User: What is the target?

Advisor: It is uL29, a bacterial protein of the large ribosomal subunit. The binder is a nanobody directed at a helical part of its surface.

User: Here are the sequences, each numbered sequentially, with no antibody numbering scheme.

Target: MKLTAKELREFTDKELEQKLYELKEELFNLNFRKVTSHLEDTSVIKKTKKNIARVLTVMRERELEEVNSEKE

Starting nanobody: QVQLQESGGGLVQAGGSLRLSCKASGITFSSVDTTWYRQAPGKERELVALISSSGSTMTVDSVKGRFTISRDNVQNTVYLEMNNLKPEDTAVYYCNAGDLITGEEYWGQGTQVTVSS

Predicted complex (target, then binder):
């Protein structure tokens, strides 16, 4: 599943945390299937890693906005 | 510096039990995925069990029901409880801590488990 930064920026902080949890659990399951030779197509691992990176980027953007607001 | 140290191995009779420990410094087990591997003489290293940063666990079919992986976040230690041990469980057991996103991983030195018949 492709996730875009635009879509993720519409998530609440709680929804972002839940999505990150779900993607990490997915990556964990995919890695188990890979190392036990039950995963034929490893491209899904790269796709999942990219989705995780997108979620982390949006979460970091919000953290930086929050810090700047506290200083004002 | 990350360091992993396994302990709890030894010689045990078939049908017996052992608990292996993997203690970490320089990394927090609740932040990474942790895996137990084993390697018998003349064989390739094989995955035995793993625990995710959130606490989800998986075990391979050959040890399912006999081995249990768990984690103590206060002691920063991951355990492998091994019950009903069999001679084919004889191997060096290794602890691995890894970040599946970055691909970084760390290994312990291994602890010998020997199961006599």
């Amino acid at each position: 599943m492709k996730l875009t930064a635009k879509e993720l920026r519409e998530f609440t902080d709680k929804e972002l945390e839940q999505k990150l949890y779900e993607l990490k659990e997915e990556l964990f399951n995919l890695n188990f299937r890979k190392v036990t030779s039950h995963l034929e197509d490893t491209s899904v691992i790269k796709k999942t890693k990219k989705n995780i990176a997108r979620v982390l980027t949006v979460m970091r953007e919000r953290e930086l906005e929050e810090v700047n607001s506290e200083k004002e | 510096q990350v360091q992993l140290q396994e302990s709890g191995g030894g010689l045990v009779q078939a049908g017996g039990s052992l608990r292996l420990s993997c203690k970490a410094s320089g990394i927090t087990f609740s932040s990474v995925d942790t895996t137990w591997y084993r390697q018998a003489p003349g064989k390739e290293r094989e995955l035995v069990a793993l625990i995710s940063s959130s606490g989800s666990t998986m075990t391979v079919d050959s040890v399912k029901g006999r081995f249990t992986i768990s984690r103590d976040n206060v002691q920063n230690t991951v355990y492998l409880e091994m019950n009903n041990l069999k001679p084919e469980d004889t191997a060096v057991y290794y602890c691995n801590a890894g970040d599946l996103i970055t691909g970084e991983e760390y290994w312990g030195q291994g602890t010998q488990v020997t199961v006599s018949s």

Which residues form the site?

Advisor: The target offers Y21, K24, E25, L27, F28, N29, N31, F32, V35, T36, K49 and I52. Every structure here, and every gain, loss or tie, is a computational estimate. Each round tests a mutation against the baseline, the best design so far.

User: The binder's L100, in CDR3, packs against target L27 and N31, and its backbone hydrogen-bonds to K49. Does L100->W improve binding?

Advisor: No, it is predicted to bind worse. No reliable pose emerges, so its contacts are unknown. Tryptophan may be too bulky for the space leucine fills.

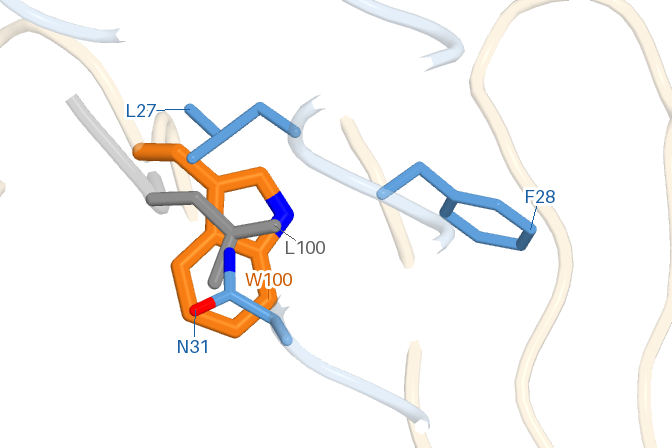
L100->W beside target L27, F28 and N31, with the old side chain gray, the new one orange and the target's residues blue. These views use one predicted model apiece and draw its polar contacts as dashes; some don't hold up in repeat predictions, and the text doesn't count them.

User: In CDR2, S52 hydrogen-bonds to target E25 and rests against F28. Would S52->Y give me a better binder?

Advisor: No, a worse one is expected, with no dependable pose. Tyrosine keeps a hydroxyl, but its ring probably carries that group too far out to replace serine's.

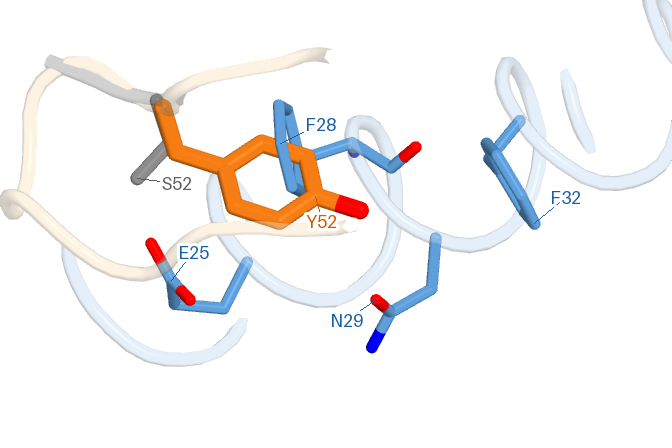
S52->Y laid onto the baseline pose, near target E25, F28, N29 and F32.

User: Nearby, the binder's S54 touches target Y21 and hydrogen-bonds to E25. Is S54->D enhancing, neutral or detrimental?

Advisor: Detrimental to predicted affinity, and the pose is uncertain. Aspartate replaces a hydrogen-bond donor with a negative charge, which likely repels E25.

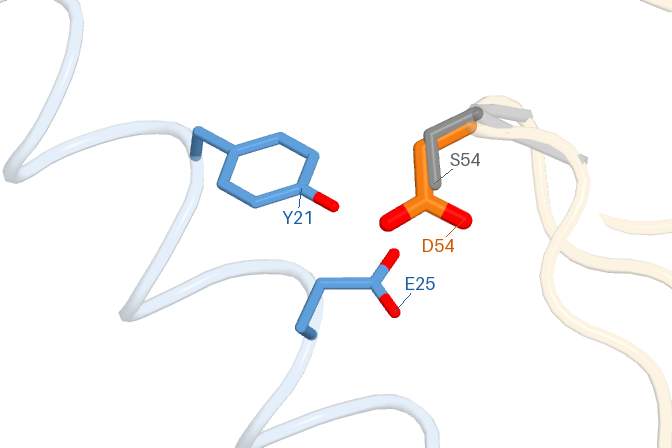
S54->D laid onto the baseline pose, near target Y21 and E25.

User: D33, in CDR1, lies against target F28. Does D33->S strengthen binding?

Advisor: No, computed binding stays about the same. Serine only grazes F28, while the binder's L100 gains contact with that ring, perhaps compensating. The baseline keeps D33.

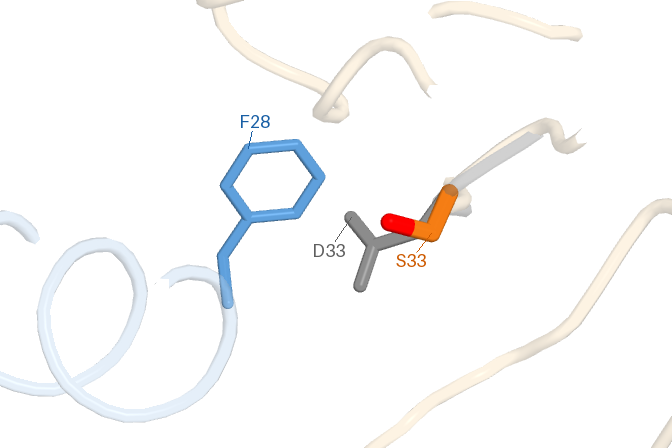
D33->S next to target F28.

User: Back to the binder's S52, which meets target E25 and F28. Would S52->N make a better binder?

Advisor: Yes, a better one by prediction, and it becomes the baseline. Asparagine keeps the E25 hydrogen bond and the F28 packing. Elsewhere in the binder, S56 gains contact with F28 and D33 loses it. The amide may reach E25 with better geometry while staying compact.

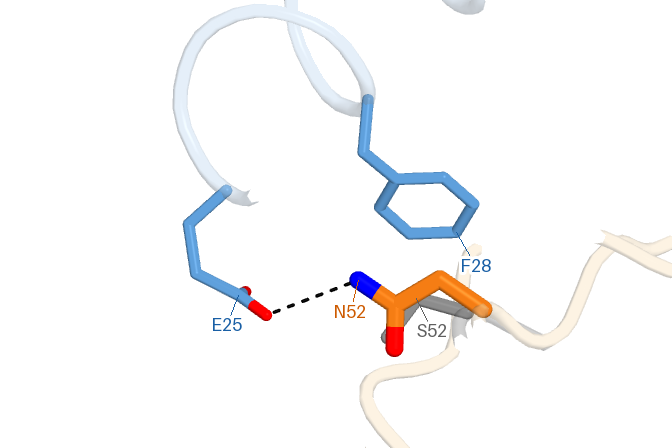
S52->N with target E25 and F28.

User: How would you classify L100->Y, replacing the leucine that meets target L27, N31 and K49?

Advisor: Detrimental in the model, with no trustworthy pose. Together with tryptophan, this suggests that large rings fit poorly here.

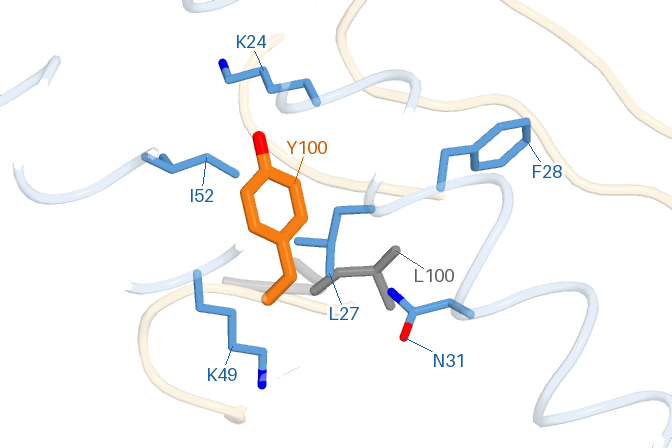
L100->Y among target K24, L27, F28, N31, K49 and I52.

User: L50, in CDR2, packs against target F28 and F32. Does L50->Y help binding?

Advisor: No, predicted binding is far worse, and no convincing pose appears. Aromatic rings can stack favorably, but only given room, which is probably lacking here.

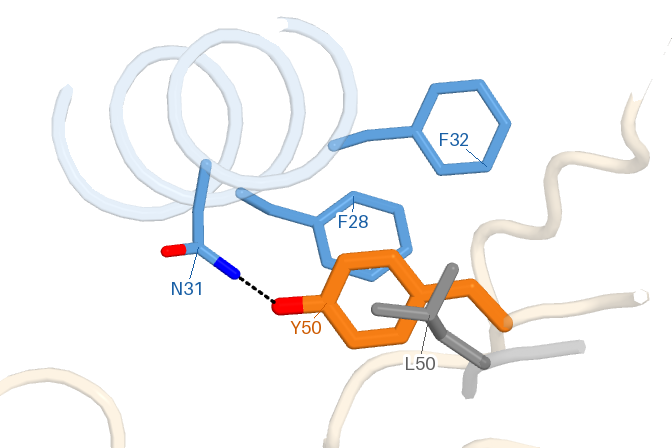
L50->Y near target F28, N31 and F32.

User: Would L50->F, at that same contact with target F28 and F32, give me a better binder?

Advisor: No, a far worse one is predicted, again without a reliable pose. Phenylalanine has no hydroxyl, so ring bulk looks like the shared problem.

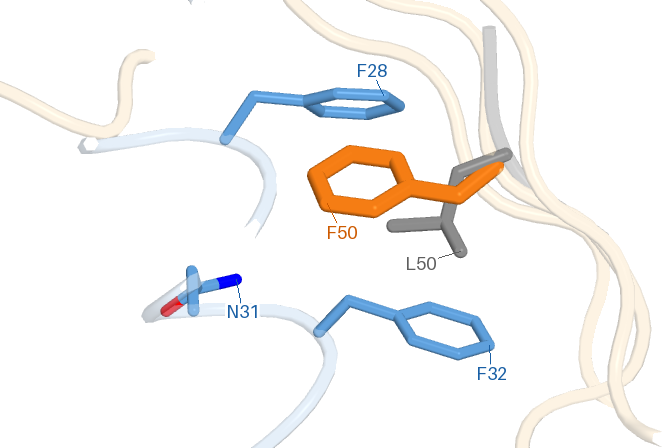
L50->F near target F28, N31 and F32.

User: I101, in CDR3, touches target I52. How does I101->V affect affinity?

Advisor: The computed effect is neutral. Valine still reaches I52, and the binder's L100 picks up F28. A slightly shorter hydrophobic side chain seems sufficient, but the baseline retains I101.

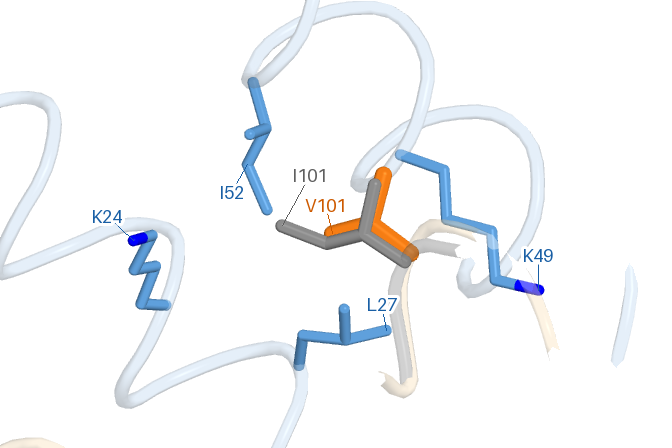
I101->V with target K24, L27, K49 and I52.

User: S56, in CDR2, hydrogen-bonds to target E25 and now touches F28. Does S56->G bind better?

Advisor: No, modelled binding drops, and the pose is unresolved. Glycine removes the hydroxyl available to E25 and may also loosen the loop.

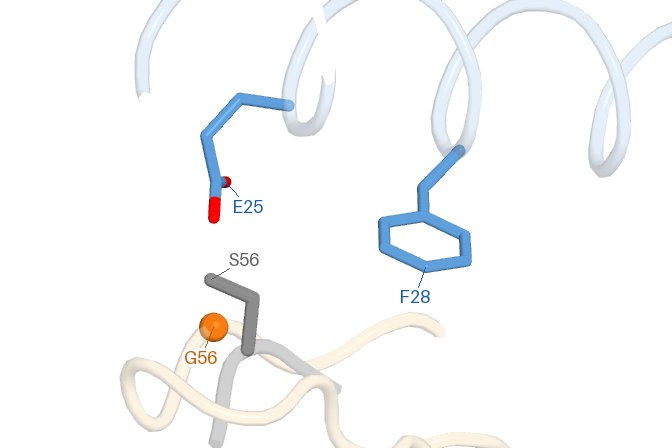
S56->G beside target E25 and F28.

User: M58, also in CDR2, lies against target F28, N29 and F32. Would M58->L be an improvement?

Advisor: Yes, it is expected to bind better, and it joins N52 in the baseline. Leucine touches the same residues, so the contacts alone don't explain the gain. Being less flexible, it may lose less freedom on binding.

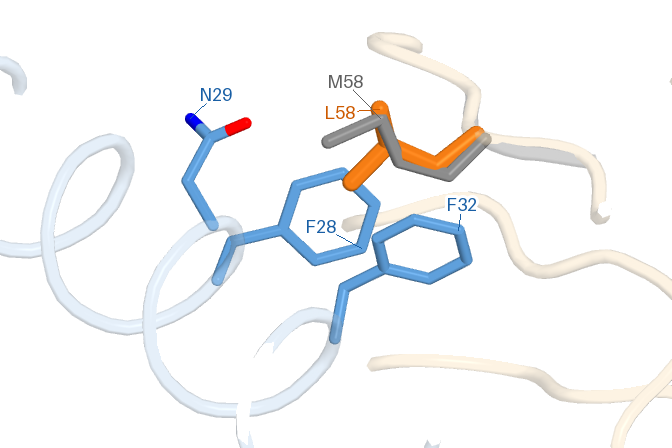
M58->L against target F28, N29 and F32.

User: How would you classify L58->Y, replacing that new leucine against target F28, N29 and F32?

Advisor: Strongly detrimental by prediction, with no credible pose. A spot that accepts methionine and leucine may be unable to fit a broad, rigid ring.

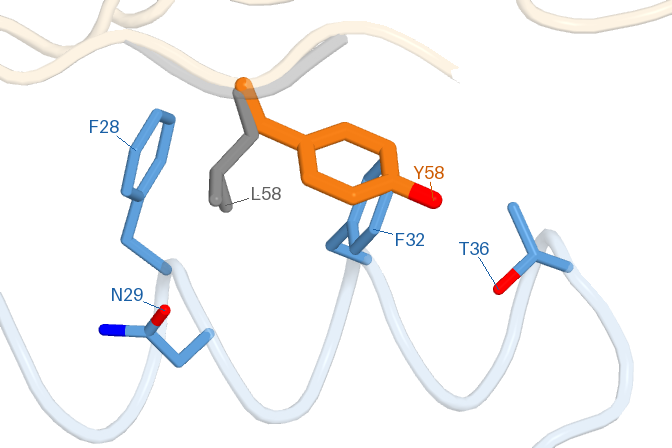
L58->Y laid onto the baseline pose, near target F28, N29, F32 and T36.

User: The binder's L50 still touches target F28 and F32. With L58 now in place, does L50->F improve binding?

Advisor: No, computed binding is again far worse and the pose uncertain. Changing the neighbor apparently opens no room for a ring.

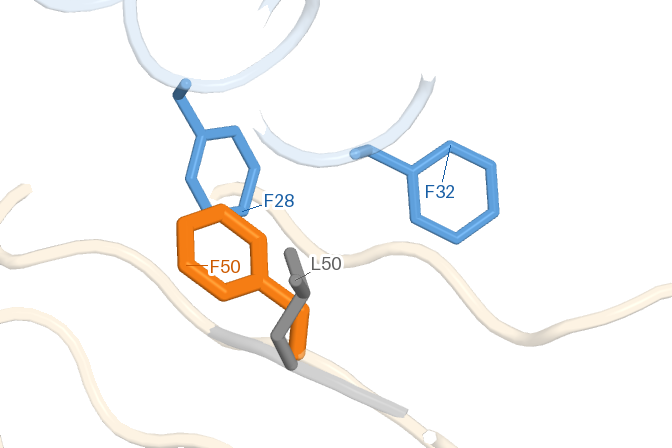
L50->F laid onto the baseline pose, near target F28 and F32.

User: Would L50->T, replacing the same leucine against target F28 and F32, give me a better binder?

Advisor: Yes, a far better one is predicted, and it becomes the baseline. Threonine keeps F28 but gives up F32, while the binder's D33 regains F28. A smaller side chain may let the surfaces settle together, which would also fit the losses with both rings.

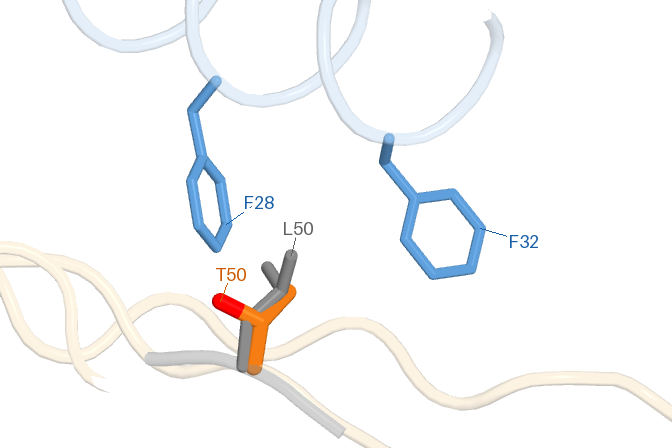
L50->T with target F28 and F32.

User: The binder's I101 still rests on target I52. Is I101->D enhancing, neutral or detrimental?

Advisor: Detrimental to modelled affinity. Aspartate makes no lasting target contact, and neighboring L100 loses both its N31 packing and its backbone bond to K49. A charge probably cannot anchor the loop on hydrophobic I52 as isoleucine or valine can.

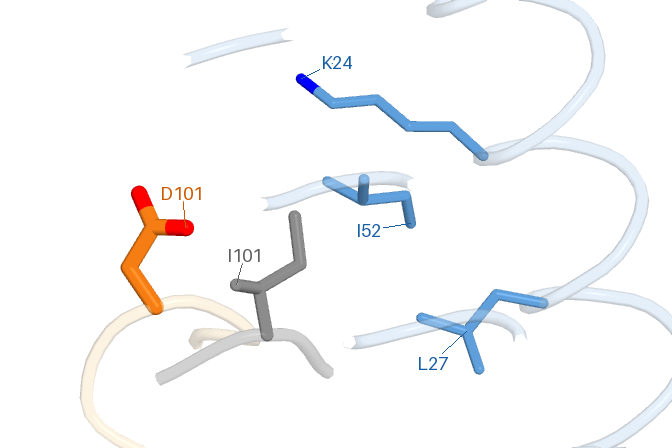
I101->D near target K24, L27 and I52.

User: The binder's N52 hydrogen-bonds to target E25 and touches F28. Does N52->F bind better?

Advisor: No, it is predicted to bind far worse, with no dependable pose. Phenylalanine's side chain cannot hydrogen-bond to E25 and, like tyrosine's, is probably too large.

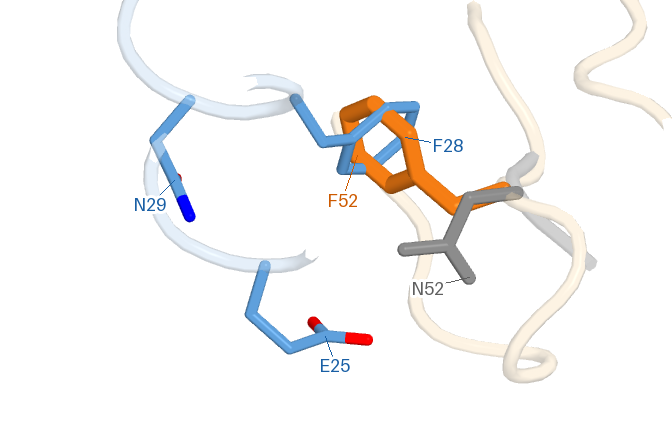
N52->F laid onto the baseline pose, near target E25, F28 and N29.

User: Which design is best overall?

Advisor: The one carrying S52->N, M58->L and L50->T. It is predicted to bind far better than the start, with moderate confidence in the modelled interface.

Final nanobody: QVQLQESGGGLVQAGGSLRLSCKASGITFSSVDTTWYRQAPGKERELVATINSSGSTLTVDSVKGRFTISRDNVQNTVYLEMNNLKPEDTAVYYCNAGDLITGEEYWGQGTQVTVSS

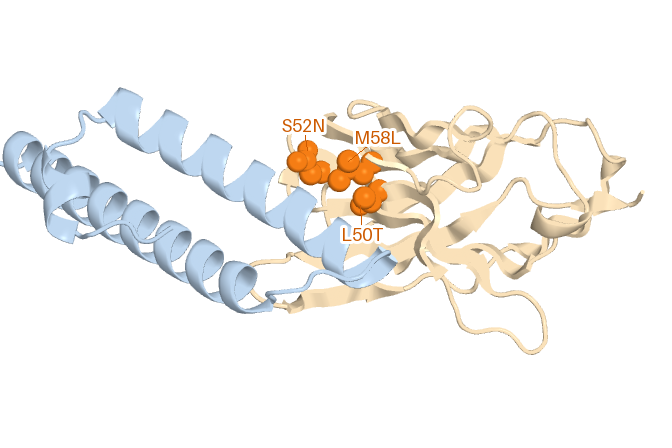
The final complex, with the target pale blue, the binder pale orange and the side chains that differ from the start as orange spheres.

User: So what does this target want from a binder?

Advisor: The predictions favor compact side chains around the target's exposed F28 and F32. Binder D33, T50, N52, S56 and L58 gather around F28, with small threonine preferred at 50 and leucine at 58. L58 also covers F32, alongside framework L47 and V60, whose roles are untested.

Target E25 calls for small, uncharged hydrogen-bond donors, supplied by binder N52, S54 and S56. In CDR3, the predictions favor leucine at 100, against target L27 and N31 with its backbone bonded to K49, and isoleucine or valine at 101, against target I52.

They disfavor aromatic rings at binder positions 50, 52, 58 and 100, aspartate at 54 or 101, and glycine at 56.